Designing a minibinder against a PrcB family protein

A lysine on one strand of the target offers a positive charge beside loops rich in alanine, glycine and threonine. The target is a protease complex subunit PrcB family protein from Burkholderiales, possibly a single domain of it, and the binder has 79 residues. All structures and binding outcomes here are computed, and none comes from an assay.

Target sequence: MTNLRLALGVCASLLLAACQAQQPQSASAPLELETLHRSAQCGTAAASLLGVPDQASLDSVLNAGMLGATRTVTVDFAQRSVFRLSMGQQPTAGASLAITSLSVDSTHRRMTVNAVWKLPEPGSMQATVVTRPCVVFSVLRGDYRSARVIDSQQQQRLLVDLSAMAR

Starting binder: NSEDAREELKRLVKEARELAVKNFDNLEDVVEEFEGFDENDEESLIELLRFLYQILANAGRPEFDERVEEARRFLERHQ

Modelled complex:
Amino acid sequence: MTNLRLALGVCASLLLAACQAQQPQSASAPLELETLHRSAQCGTAAASLLGVPDQASLDSVLNAGMLGATRTVTVDFAQRSVFRLSMGQQPTAGASLAITSLSVDSTHRRMTVNAVWKLPEPGSMQATVVTRPCVVFSVLRGDYRSARVIDSQQQQRLLVDLSAMAR
Amino acid sequence: NSEDAREELKRLVKEARELAVKNFDNLEDVVEEFEGFDENDEESLIELLRFLYQILANAGRPEFDERVEEARRFLERHQ
Repeated sequence: MTNLRLALGVCASLLLAACQAQQPQSASAPLELETLHRSAQCGTAAASLLGVPDQASLDSVLNAGMLGATRTVTVDFAQRSVFRLSMGQQPTAGASLAITSLSVDSTHRRMTVNAVWKLPEPGSMQATVVTRPCVVFSVLRGDYRSARVIDSQQQQRLLVDLSAMAR
Repeated sequence: NSEDAREELKRLVKEARELAVKNFDNLEDVVEEFEGFDENDEESLIELLRFLYQILANAGRPEFDERVEEARRFLERHQ
């Protein structure tokens, strides 16, 4: 068997140099999303992303007004962080809100919420009823410093400082 | 009895939903959000009926009057 180490080593080094063009980027990893509640009538008047710090607060959010009076959702807050995403008050029933995925940049402790933030198309026939769409969801417990909400058209709808909230 | 009331509630929601979705745009996603609850959850169905009732009543169309009145009577009995 002949020794071919030098010729093959040179070719492999050139290919590795091309692969080294993949520079580290700000790492963003998926977060497991659990949607706990989604409704047209559970949000705040202004668009917001708010922490829900404990079971009593969650029960209050789920039972606000008449909606969900019989609904019980139990969360282990030692393991999960809970949030309510609200798109704010809407003049019609044609607006809706859903979350498709979550990610975190652990270096900056920033959560990205990818949402379908649906507003009625111009010229559509909308029911004139005031709504406050919201999604209540949980993620792995973490020390999230900030969050942003990005719609399906890559528009940032919210940027929230979470550092003032209890963990 | 409570089974009869639940069946009446389901019928009222179904009929009001069909009428609202036929006459207004983008309601399918909103109604689907409510239907994400257990369809046997009476409280959720009452909230959906209240929402659909508001939609139909606010439209003020005579062809909705029968459904609006039925929903109103049911909701008054369960307030």

Each design mutates the binder and is compared with its parent, the best design so far.

Design 1. The mutations D29A, E43D and R61D together weaken the predicted interaction. In the parent, helix 2 residue D29 forms a salt bridge with target K118, which alanine cannot make. Binder E43 only grazes target M66 and T70, and binder R61 grazes target M125. The variant has no reliable placement, so the salt bridge is only a suspect.

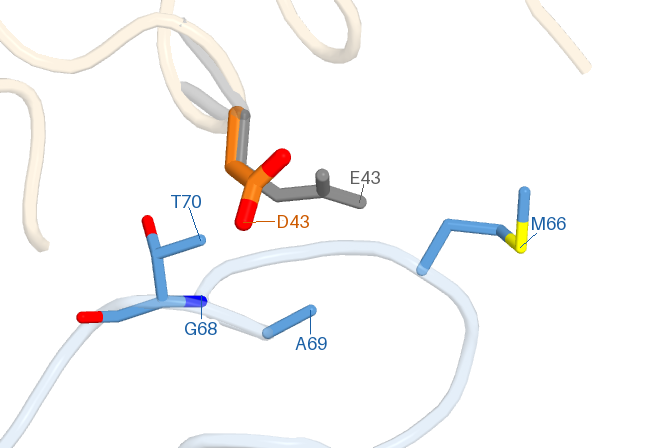
E43D, overlaid on the parent's pose, with the old side chain gray, the new one orange and target M66, G68, A69 and T70 blue. In every panel, a dashed line is a polar contact in that particular model; the text goes by what most predictions agree on, which may be fewer bonds.

Design 2. The binder bearing F24E, D41H and E43Q is predicted to underperform the parent. Loop residue F24 rests against target Q126 and A127, while binder positions 41 and 43 make little contact. Replacing that ring with a charge may be costly, but no dependable model of the complex emerges.

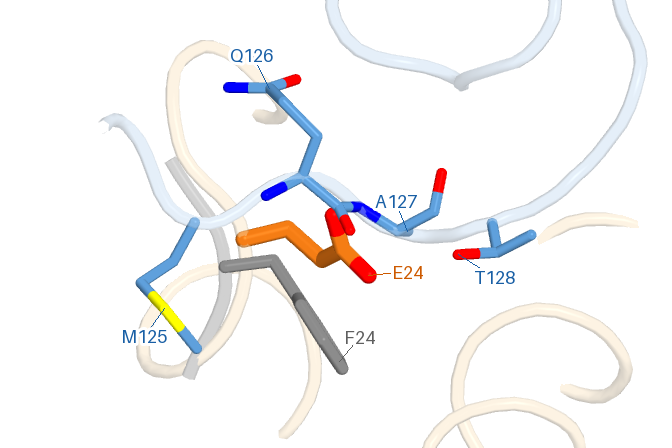
F24E, overlaid on the parent's pose, near target M125, Q126 and A127.

Design 3. With F34L, F51V and R61W, predicted binding moves downward. Binder F34 covers target A40, and F51, on helix 3, covers target A93 and T131. Smaller side chains might fail to reach these small residues, although the variant's position is too uncertain to tell.

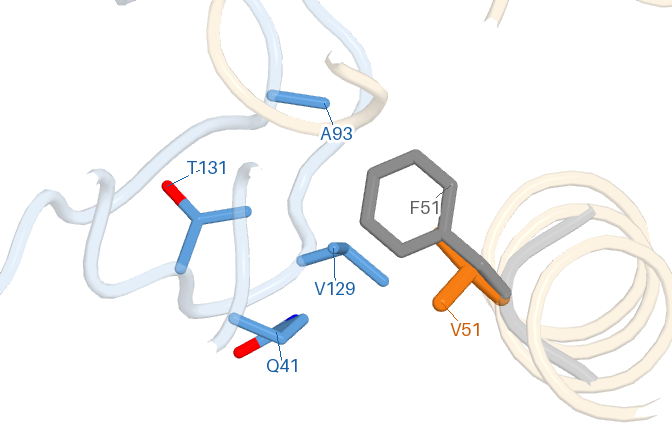
F51V, overlaid on the parent's pose, near target A93, V129 and T131.

Design 4. Combining D29E, F34Y and E47L weakens the modelled interaction. The mutations lengthen the acid paired with target K118, add a hydroxyl to the ring on target A40, and remove the charge beside target M66. Without a trustworthy pose, their effects cannot be separated.

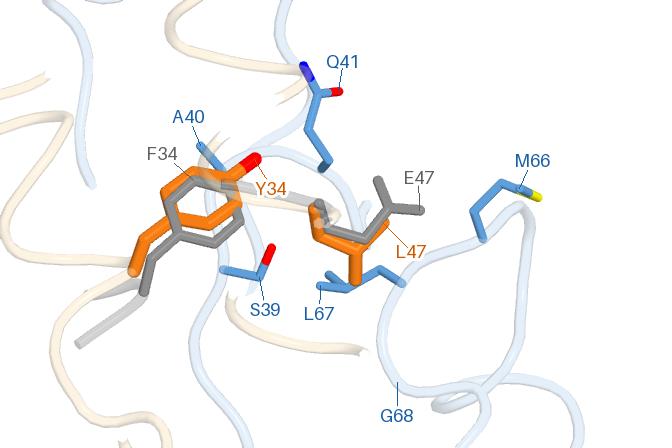
F34Y and E47L, overlaid on the parent's pose, near target S39, A40 and M66.

Design 5. The binder bearing L27M falls short of the parent in the prediction and has no well-defined pose. L27, on helix 2, lies against target A93. Methionine is also hydrophobic, so the loss suggests that leucine's branched, less flexible shape matters. The starting binder remains the parent.

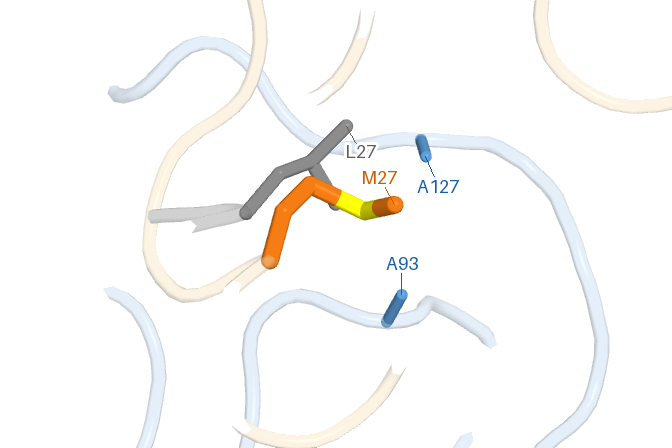
L27M beside target A93 and A127.

Design 6. With E33M, predicted binding moves sharply upward. The helix 2 glutamate lies against target R38. Methionine instead nestles among target S39, S96, L97 and P133, and its backbone hydrogen-bonds to target R38. A flexible, nonpolar chain probably suits the leucine and proline better than a carboxylate does. Binder N26 also gains a hydrogen bond to target Q126, while binder V30 and E47 reach target G94 and A69, respectively. This design becomes the parent.

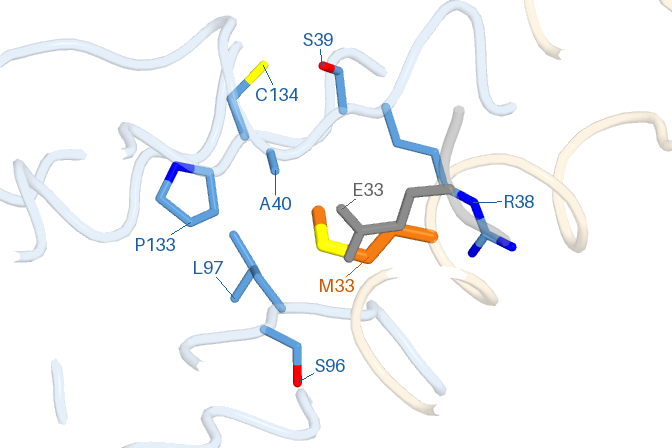
E33M among target R38, S39, S96, L97 and P133.

Design 7. Together, D29S, E43K and E47I greatly weaken the predicted interaction. Serine cannot keep the salt bridge to target K118, lysine brings a like charge near target R71, and isoleucine replaces a glutamate lying on target L67 and A69. Any of these could contribute, as the variant cannot be placed with confidence.

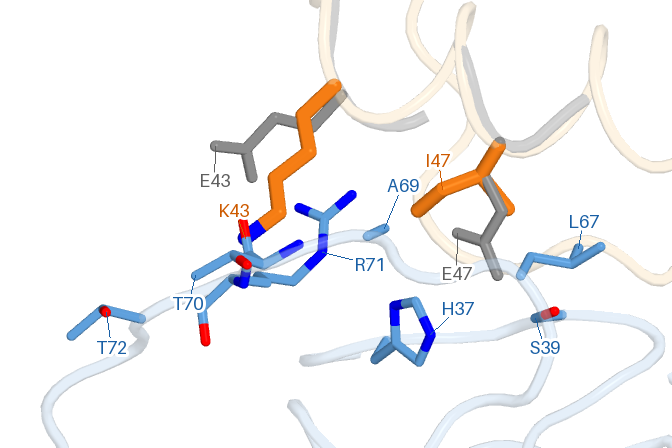
E47I and E43K, overlaid on the parent's pose, near target L67, A69, T70 and R71.

Design 8. The binder bearing M33E, F34Q and E43S is predicted to perform far below the parent, and its pose is unresolved. It gives up the methionine, the ring on target S39, A40 and L67, and a marginal contact with target T70 and R71. Reversing E33M probably explains part of the loss.

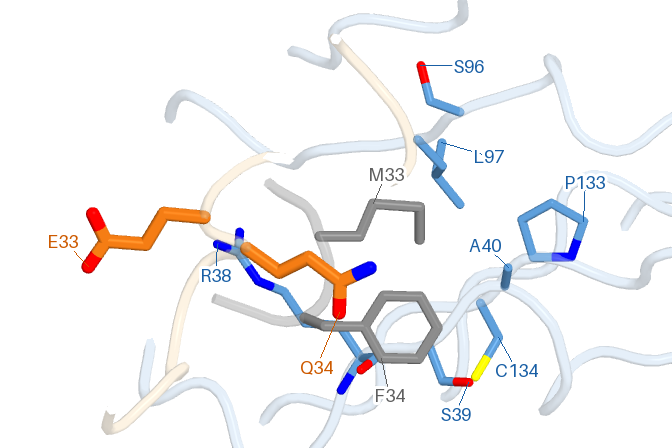
M33E and F34Q, overlaid on the parent's pose, near target S39, A40, L97 and P133.

Design 9. With F24Y, E47N and I55D, predicted binding drops steeply. The mutations add a hydroxyl near target Q126 and A127, shorten and neutralize the side chain on target L67 and A69, and replace the isoleucine on target A93 and A127 with an acid. A charge against alanines looks unfavorable, but there is no reliable structure to confirm this.

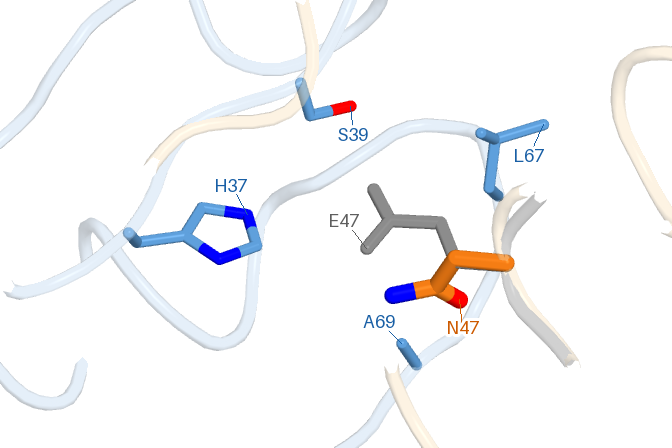
E47N, overlaid on the parent's pose, near target S39, L67 and A69.

Design 10. The mutations N26D, E43Y and I46L together strengthen the predicted interaction. On helix 3, E43 only brushes target T70 and R71, whereas tyrosine spreads across target H37, M66, A69, T70 and R71 and hydrogen-bonds to the backbone of target L62. Binder D26 keeps the asparagine's contacts with target G94 and Q126, and binder L46 comes just within reach of target M66 and A69. Nearby, binder F34 and R50 leave target L67, and R50 meets target M66. The tyrosine is the likeliest contributor, though it is not isolated here. All three mutations enter the new parent.

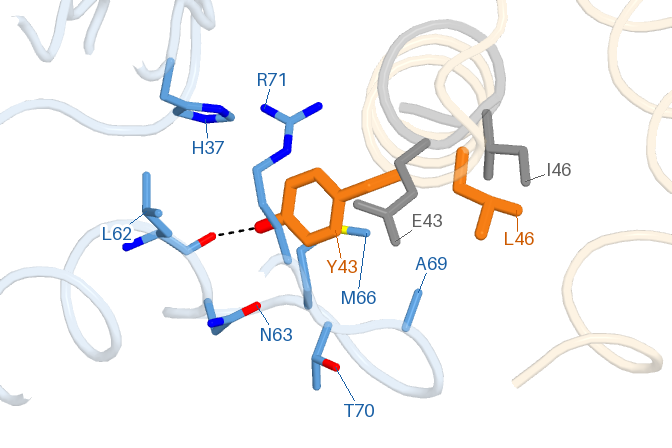
E43Y and I46L near target H37, L62, M66, A69 and R71.

Design 11. The binder bearing F51A is predicted to do much worse than the parent, and no convincing pose is found. The phenylalanine spans target A40, A93 and T131. A methyl group presumably leaves that space unfilled, and the ring may also support the binder's own fold.

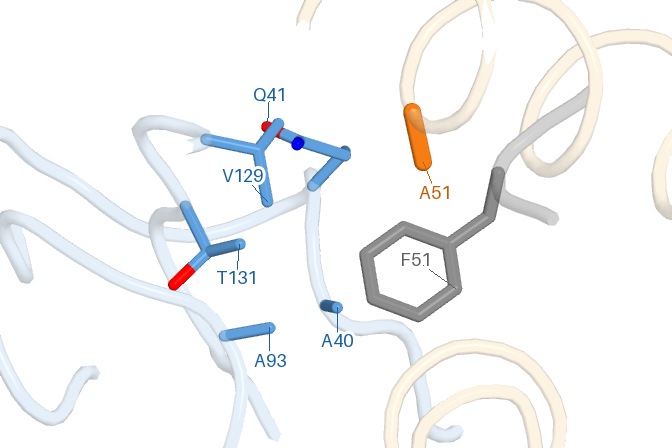
F51A near target A40, A93 and T131.

Design 12. With Y43D, predicted binding moves downward. Aspartate only skims target A69, T70 and R71, losing the packing on target H37 and M66 and the hydrogen bond to target L62. Binder R50 also leaves target M66. This single mutation suggests that the tyrosine's reach and broad face are worth more than a negative charge near the arginine.

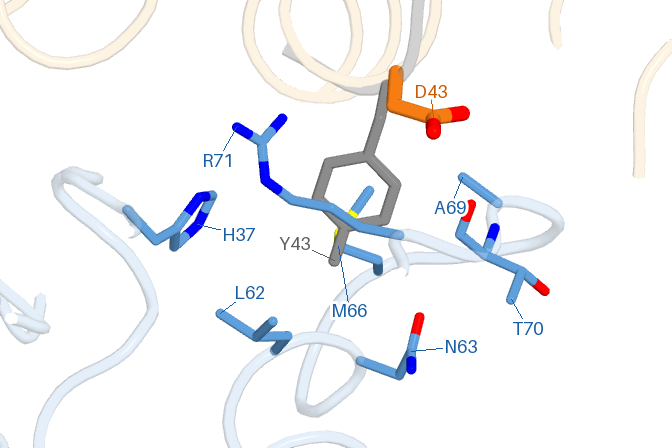
Y43D near target H37, L62, M66 and R71.

Design 13. The mutation V30W greatly weakens the modelled interaction. Valine, on helix 2, sits against target G94. Tryptophan reaches target R38, S39, A40, A95, S96 and P133 and hydrogen-bonds to the backbone of target A95. However, binder M33 loses target S96, L97 and P133. The bulky ring appears to displace the methionine, so a wider footprint for one residue costs the interface overall.

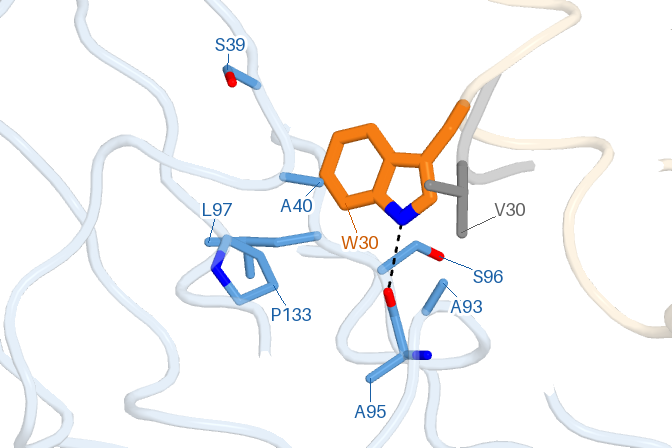
V30W among target S39, A40, A95, S96 and P133.

Design 14. The binder bearing F24L trails the parent by a wide predicted margin. Phenylalanine lies along target M125, Q126 and A127, which leucine scarcely reaches. Binder F37 and R50 also lose target R71 and M66, respectively. This loop seems to need the flat ring, since hydrophobic character alone does not preserve the contact.

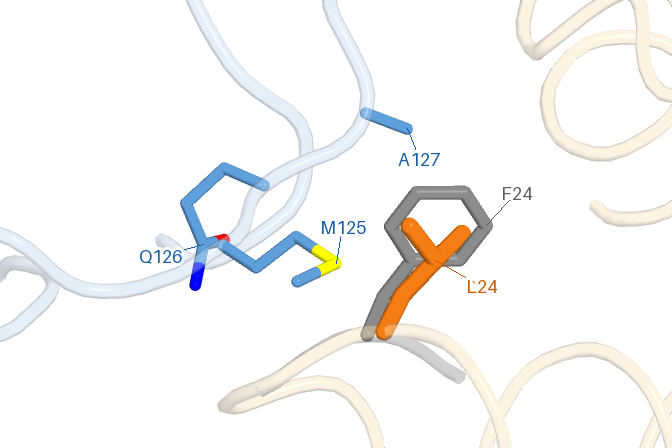
F24L beside target M125, Q126 and A127.

Design 15. With E35L, E47D and I55V, predicted binding moves upward. Binder position 35 has no stable target contact before or after. Binder D47 keeps the glutamate's hydrogen bond to target S39 and its packing on target M66, while binder V55 retains target A127 but loses A93 and V129. Binder M33 gains target A40, and a few contacts elsewhere disappear. These shifts do not clearly explain the improvement. All three mutations are kept.

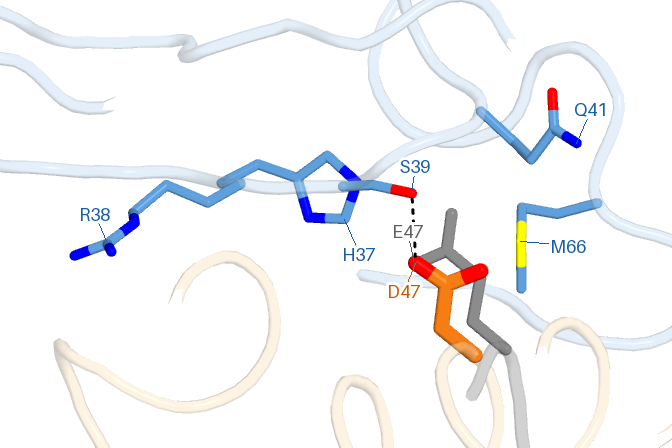
E47D near target H37, S39 and M66.

Design 15 is the best overall, with a confidently modelled interface and far better predicted binding than the start. It carries N26D, E33M, E35L, E43Y, I46L, E47D and I55V.

Final binder: NSEDAREELKRLVKEARELAVKNFDDLEDVVEMFLGFDENDEYSLLDLLRFLYQVLANAGRPEFDERVEEARRFLERHQ

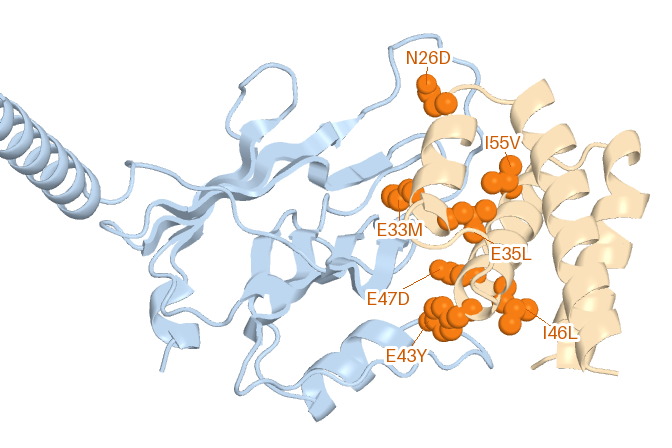
The final complex, with the target pale blue, the binder pale orange and side chains that differ from the start as orange spheres.

For this target, the predictions favor nonpolar and aromatic side chains fitted to particular patches. Binder position 33 does best with methionine against target S96, L97 and P133, with a small neighbor such as valine at 30 leaving it room. Phenylalanine is favored at binder position 24, along target M125 to A127, and at 51, over target A40 and A93. Tyrosine suits binder position 43, between target H37 and the M66 to R71 loop, and leucine is preferred to methionine at 27.

The final model also pairs binder D26 and D29 with target K118, D41 with target R71, and D47 with target S39, although none of these acids is tested alone. The predictions argue against shrinking the rings at binder positions 24 and 51, placing short or flexible acids at 43 or 33, and adding bulk at 30.